User: The target is the chemoreceptor zinc-binding domain-containing protein from Desulfobulbaceae.

Target sequence: MDVTHIQVAIIGHLQWKSKLSDFFYGVDTLSVSQVPDHAGCDFGKWLYSSGLQEFSGYSEMKSVEALHKTFHEKIKHLVQMPEEKRKSPEGKQALEDFKIDCDTFVNLLETVQAKAERKSI

Starting minibinder: SEEGKRRPRRSVRQYRRESRRRNAAAGTEGSPQARSQEAVARRVERLIDRDPSAALPIESALLKALQ

This is the structural model for those sequences.
């Protein structure tokens, strides 16, 4: 089982935690036009072209698909948040909630990766 | 070998250096964000150590965050 797309996805999606933190704290700019839809990112393109079929034996993939879509929706919500809201306690809590959701998604990907690697042996 | 001792690649060193520079500028050294970045760097090292043939796409994913 080739897990490279999953490995790349783990690394790529983890980056959003620091990207959004930098945006919230004024270190860098970020606009909604820079956020792909869930089907338009590299992982999403693979997932809907072949990934769901290749990994259909792993029941976790339904949750992977759903969490990935929600992940991109939350990024867009955070990026579109007005500056005053981003600086508020509520905005900072939303950022922290996103980081937890990111870890949940990545942990699920790691679970699928580990299962697929065991079958490849 | 040295019990899976990490071999820092140029890409991982670049990522760590730039992440630390940005965190210093933002006053977020030692923050959860900084710890997350370091955890990503360590994860990339482990992935490449286990499968060197996947290094290029993994390194590309890592450095894409600096853009």
């Amino acid at each position: 089982m080739d897990v490279t797309h999953i490995q790349v996805a783990i690394i790529g999606h983890l980056q959003w935690k620091s990207k959004l933190s930098d945006f919230f704290y004024g270190v860098d700019t970020l606009s909604v036009s820079q956020v792909p839809d869930h089907a338009g990112c590299d992982f999403g393109k693979w997932l809907y072209s072949s990934g769901l079929q290749e990994f259909s034996g792993y029941s976790e993939m339904k949750s992977v698909e759903a969490l990935h879509k929600t992940f991109h929706e939350k990024i867009k919500h955070l990026v579109q948040m007005p500056e005053e809201k981003r600086k508020s306690p509520e905005g900072k809590q939303a950022l922290e909630d996103f980081k937890i959701d990111c870890d949940t998604f990545v942990n699920l990907l790691e679970t699928v990766q580990a299962k697929a690697e065991r079958k490849s042996i | 070998s040295e019990e899976g001792k990490r071999r820092p690649r140029r890409s991982v060193r670049q990522y760590r250096r730039e992440s630390r520079r940005r965190n210093a500028a933002a006053g977020t050294e030692g923050s959860p964000q900084a710890r997350s970045q370091e955890a990503v760097a360590r994860r990339v090292e482990r992935l490449i150590d286990r499968d060197p043939s996947a290094a290029l796409p993994i390194e590309s994913a890592l450095l894409k965050a600096l853009q």

Expert: All structures and binding outcomes here come from computation rather than measurement.

User: Is binding lost with R22P+R43M in the binder?

Expert: Yes, predicted binding declines sharply. R22 only grazes target D22, but R43 lies against target I11 and L14 and forms a salt bridge with E110. The variant has no reliable pose. Proline may disrupt the first helix, though the two effects cannot be separated.

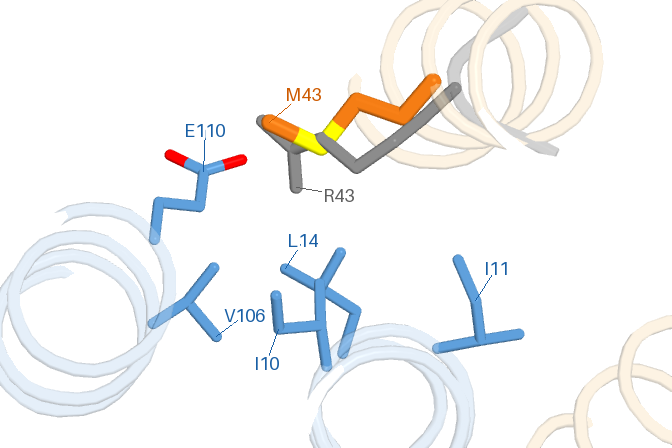
R43M overlaid on the earlier pose, with the old side chain gray, the new one orange, and target residues including I11, L14 and E110 blue. Only one of the repeated predictions is pictured each time, with dashes for its possible hydrogen bonds; only those that persist from model to model count as bonds in the text.

User: Would V40F+L62Y make the binder better?

Expert: Probably not; it looks far worse. V40 and L62 both meet target I11, and V40 also meets L14. Two aromatic rings may crowd this hydrophobic patch, but their placement is uncertain.

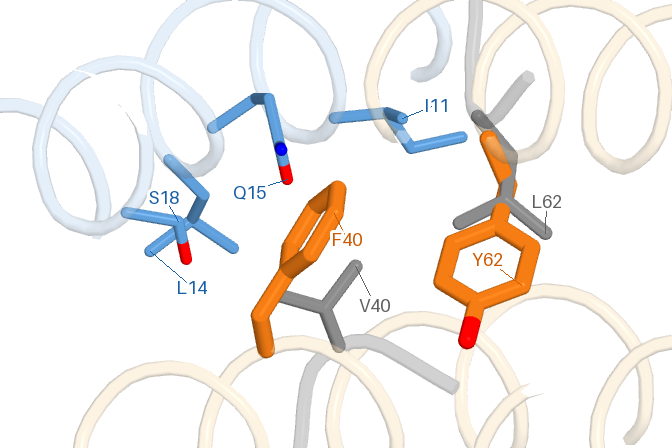
V40F+L62Y beside target I11, L14, Q15 and S18.

User: Is binding lower or higher after V44M?

Expert: Much lower, by prediction. V44 rests on target I11, and methionine yields no dependable pose, suggesting little room for a longer side chain.

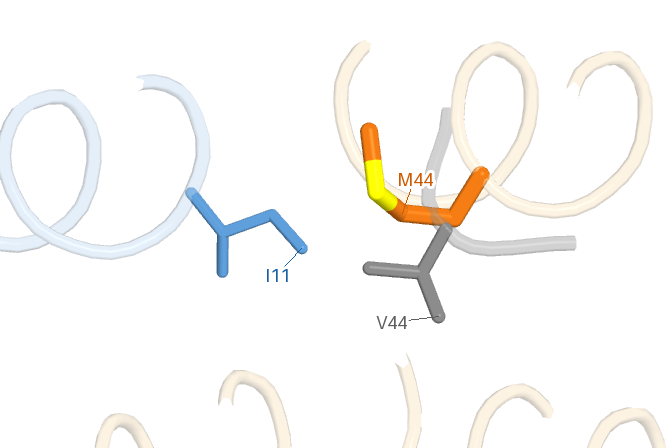
V44M beside target I11.

User: Relative to the working design, would L47P+A54I be expected to raise or lower binding?

Expert: Lower it greatly, most likely. L47 covers target Q7 and I11, while A54 skims T4 and Q7. The variant cannot be placed confidently; proline could distort the second helix, or isoleucine could be too bulky.

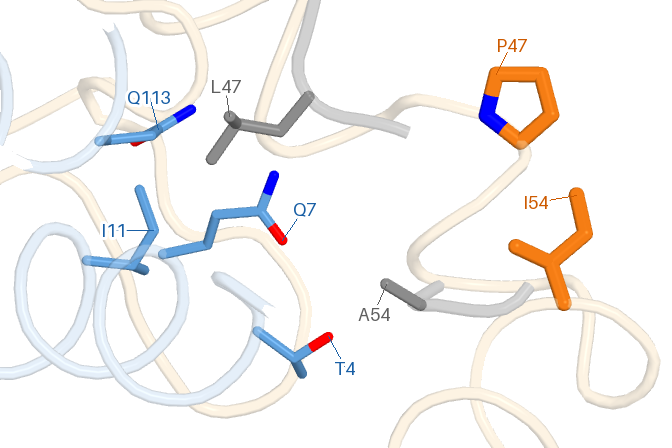
L47P+A54I overlaid on the earlier pose, near target T4, Q7 and I11.

User: Does the A26L variant bind less well?

Expert: No, it is predicted to bind about as well. Either side chain touches target V27, so extra hydrophobic bulk seems to add nothing. A26 stays.

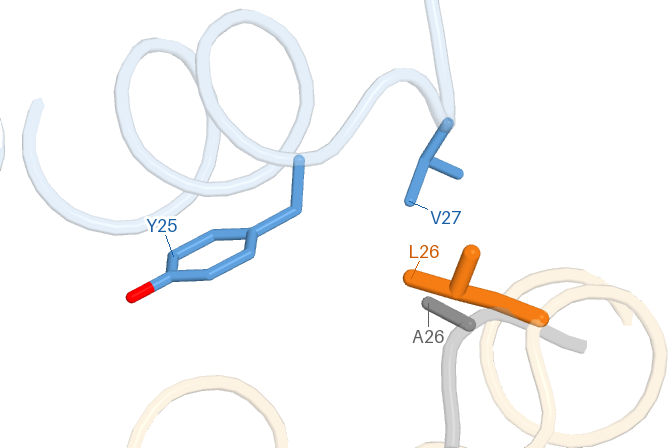
A26L beside target Y25 and V27.

User: Is binding lost with E29T+K64A?

Expert: No, predicted binding is preserved. Binder loop position 29 has no lasting target contact either way. Alanine removes K64's salt bridge to target D42, which therefore appears dispensable. Neither replacement is kept.

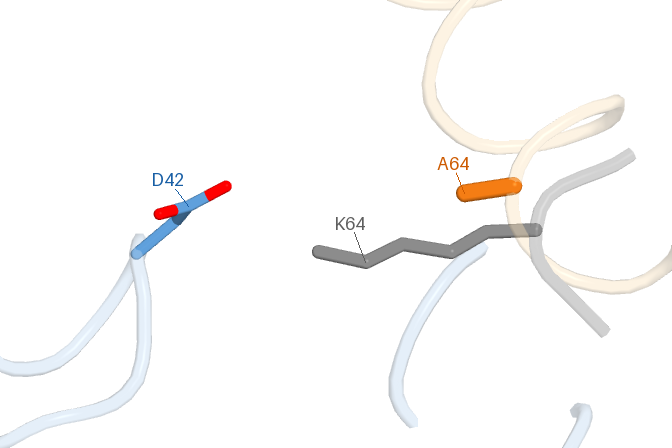
K64A beside target D42.

User: Would Q33N make the binder better?

Expert: Probably, yes. Q33 touches and hydrogen-bonds to target S21. Asparagine still touches S21, but also rests on target S18 and hydrogen-bonds to S18 and D22. One carbon shorter, it seems to position its amide better on this polar patch. Q33N enters the working design.

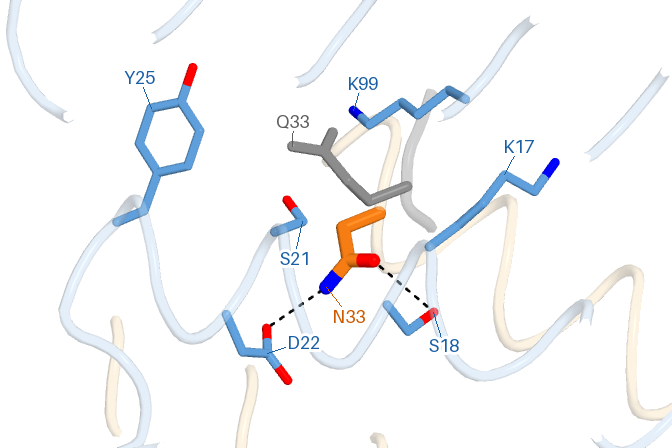
Q33N among target residues including S18, S21 and D22.

User: Is binding lower or higher after L62G?

Expert: Neither; the prediction is essentially the same. Leucine's contact with target I11 disappears, and glycine only brushes Q15. The binder shifts, losing N33's contacts with target S18 but gaining others, including a salt bridge from R22 to target D22, which may compensate. L62 stays.

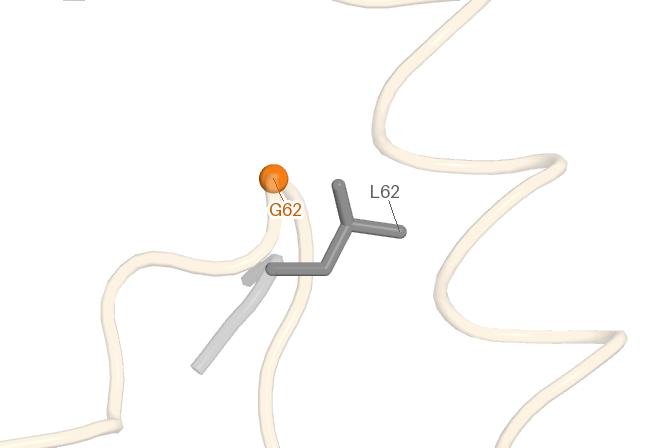
L62G, with the old binder overlaid on the new pose.

User: Would D51N be expected to raise or lower binding?

Expert: Raise it greatly, most likely. In the binder's loop, D51 hardly reaches target Q7, whereas asparagine lies against it and hydrogen-bonds to both T4 and Q7. Its amide can donate hydrogen bonds, which aspartate's carboxylate cannot, plausibly explaining the gain. Binder R50 also gains a salt bridge to target E117, A54 a contact with target T4, and A61 a backbone hydrogen bond to target Q15. D51N is carried forward.

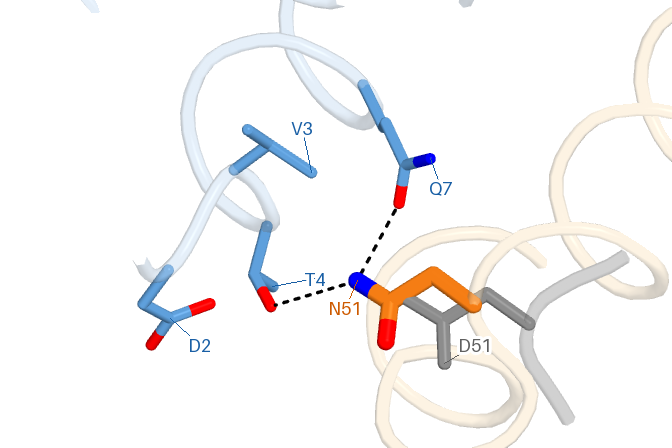
D51N beside target D2, V3, T4 and Q7.

User: Is binding lost with N51D+P57D?

Expert: Yes, predicted binding falls steeply. Restoring aspartate removes the hydrogen bonds to target T4 and Q7, while binder position 57 trades target V8 for T4. Undoing the previous gain may be explanation enough, though P57D could contribute.

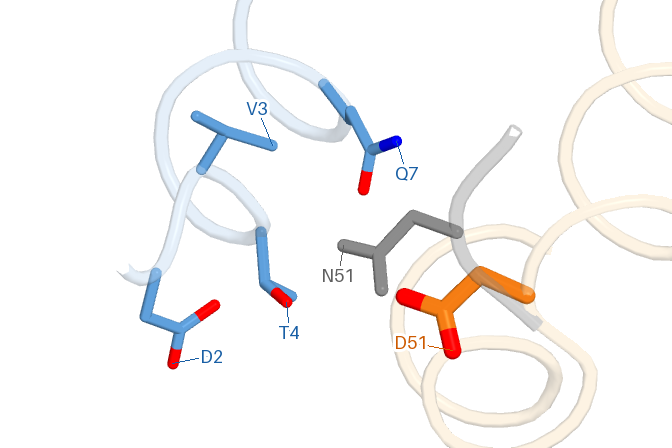
N51D beside target D2, V3, T4 and Q7.

User: Would L47T make the binder better?

Expert: Probably not; it looks unchanged. Leucine touches target Q7, I10 and I11, and the smaller threonine keeps only Q7. New contacts from binder R43 to target I10 and binder I58 to target V8 may offset that. L47 stays.

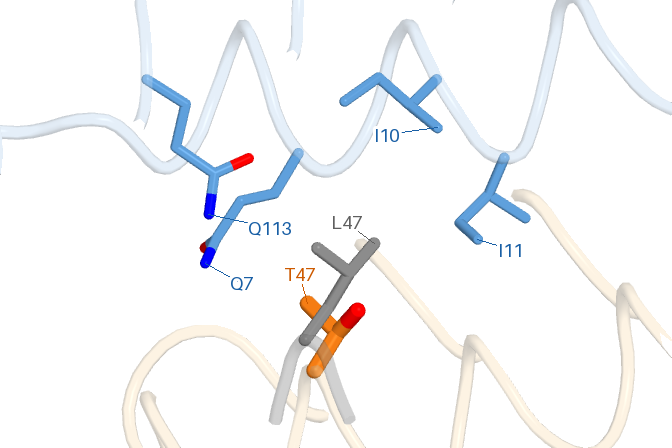
L47T beside target Q7, I10 and I11.

User: Is binding lower or higher after Q37Y?

Expert: Far lower, as modelled. Q37 scarcely meets target S18, while tyrosine contacts and hydrogen-bonds to S18 and D22. However, binder N33 loses its hold on target S18, and N51 its bond to target T4. The ring may make its contacts at the expense of more useful ones.

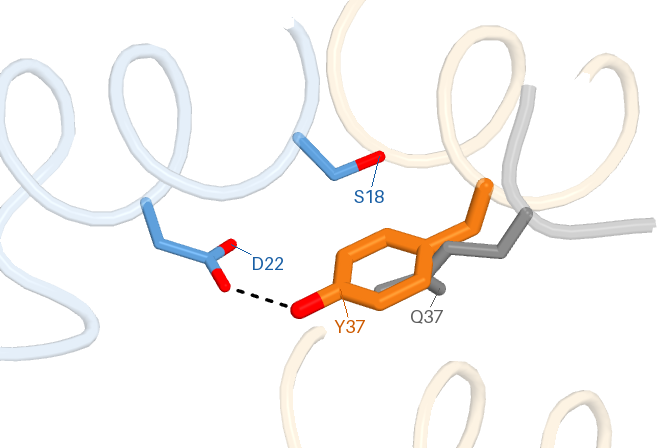
Q37Y beside target S18 and D22.

User: Would N51Y be expected to raise or lower binding?

Expert: Lower it substantially, most likely. Tyrosine reaches target Q7, Q113 and E117 but lacks asparagine's hydrogen bonds to T4 and Q7, and binder R50 loses its salt bridge. Broader contact apparently cannot replace those polar pairings.

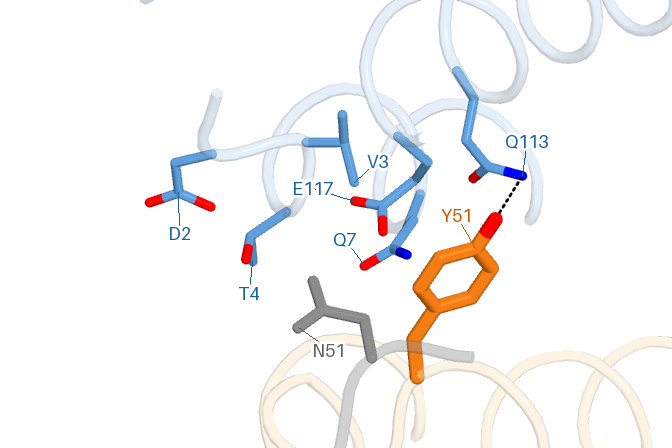
N51Y among target residues including T4, Q7, Q113 and E117.

User: Does the P57Y variant bind less well than the working design?

Expert: Yes, far less well in the prediction. Proline sits against target V8. Tyrosine adds target T4, but the binder shifts, separating N33 from target S18 and V40 from target L14. Bulk here seems to disturb the fit elsewhere.

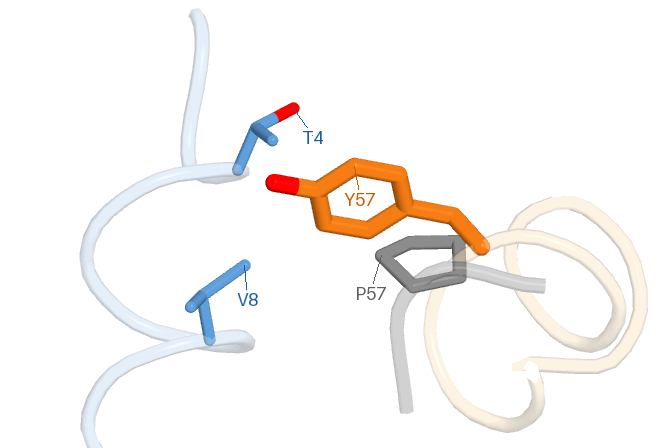
P57Y near target T4 and V8, with the old binder overlaid on the new pose.

User: Is binding lost with S36D+R43L?

Expert: No, predicted binding improves. S36 only skirts target K17 and S18, whereas the negatively charged aspartate forms a salt bridge with K17. Leucine keeps R43's contact with hydrophobic target I11 while giving up L14 and the E110 salt bridge. Either replacement could drive the gain, and both are kept.

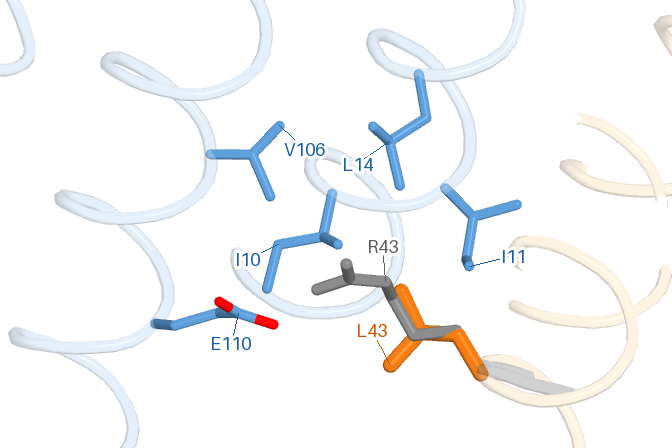
R43L among target residues including I11, L14 and E110.

User: Would N51L+A65Y make the binder better?

Expert: Probably not; it looks much worse, with no trustworthy pose. Leucine cannot reproduce N51's hydrogen bonds to target T4 and Q7, and tyrosine may not fit where A65 meets target Q15. Either could be responsible.

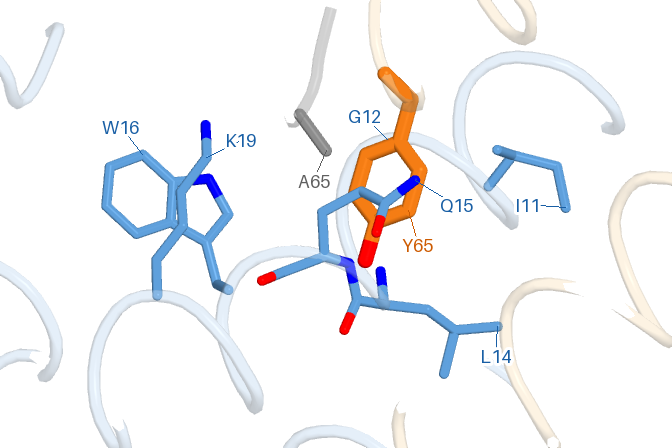
A65Y overlaid on the earlier pose, near target residues including G12, Q15 and W16.

User: Is binding lower or higher after A61F?

Expert: It is predicted to be much lower. A61 nestles against target I11, probably leaving too little space for a ring, although no reliable pose shows this.

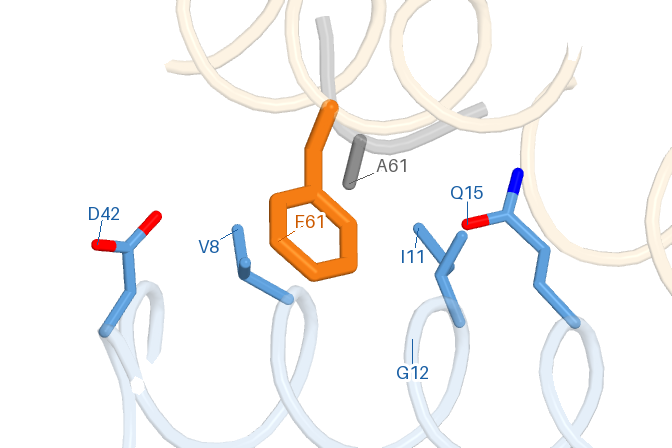
A61F among target residues including V8, I11, G12 and Q15.

User: Would R50W be expected to raise or lower binding?

Expert: Lower it sharply, most likely. Arginine pairs with the negative charge of target E117, which tryptophan cannot do. With the variant's placement uncertain, lost charge and added bulk are both plausible causes.

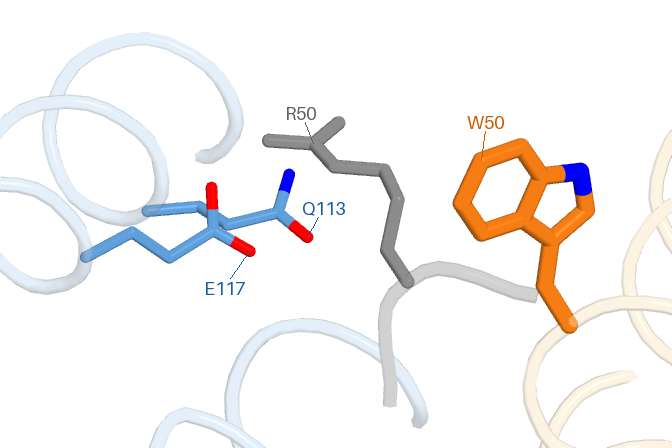
R50W overlaid on the earlier pose, near target Q113 and E117.

User: Does the N51I variant bind less well?

Expert: Yes, computed binding is far weaker. Isoleucine loses the hydrogen bonds to target T4 and Q7 and finds no steady partner. The binder shifts, taking L47 off target I11 and bringing D36 near the like charge of target D103. This again suggests that the amide anchors the loop.

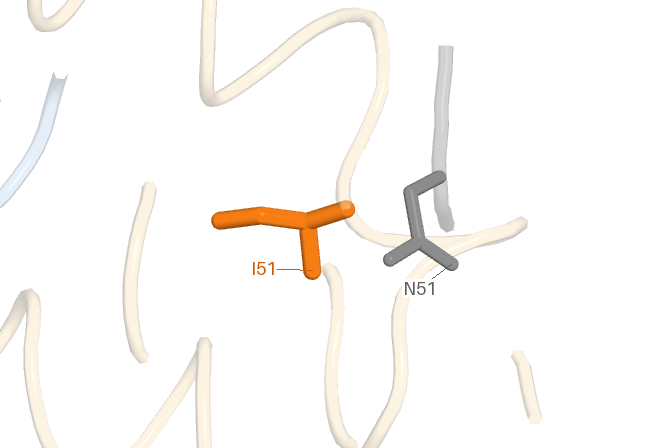
N51I, with the old binder overlaid on the new pose.

User: Which design comes out best overall?

Expert: The one carrying Q33N+S36D+R43L+D51N, which has a confidently modelled interface and is predicted to bind far better than the start.

Final sequence: SEEGKRRPRRSVRQYRRESRRRNAAAGTEGSPNARDQEAVARLVERLIDRNPSAALPIESALLKALQ

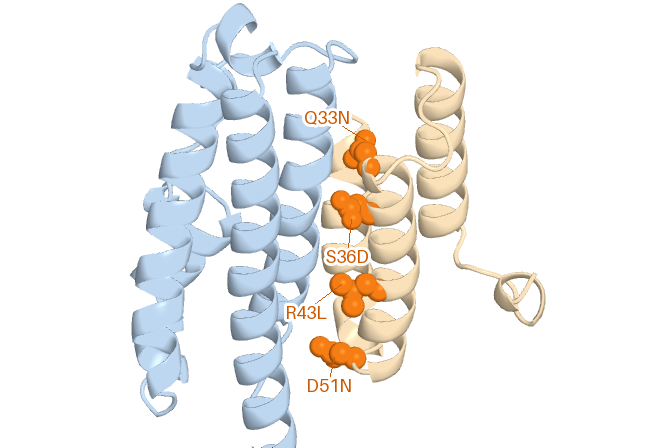
The final complex, with the target pale blue, the binder pale orange and the replaced side chains as orange spheres.

User: What does this target want from a binder?

Expert: The predictions favor a compact hydrophobic center, with binder V40 on target L14 and binder L43, V44 and A61 around target I11. On either side they favor short amides: N33 for target S18 and D22, and especially N51 for target T4 and Q7, where aspartate, tyrosine and isoleucine all fare far worse. Complementary charges accompany these, R50 facing target E117 and D36 facing target K17, though D36's benefit is not separated from L43's.

Binder positions 26, 47, 62 and 64 tolerate some change. The predictions argue against extra bulk at 37, 44, 57 and 61, and against tryptophan at 50. Prolines at helical positions 22 and 47 and aromatics at 40, 62 and 65 also look risky, though that evidence comes only from paired replacements.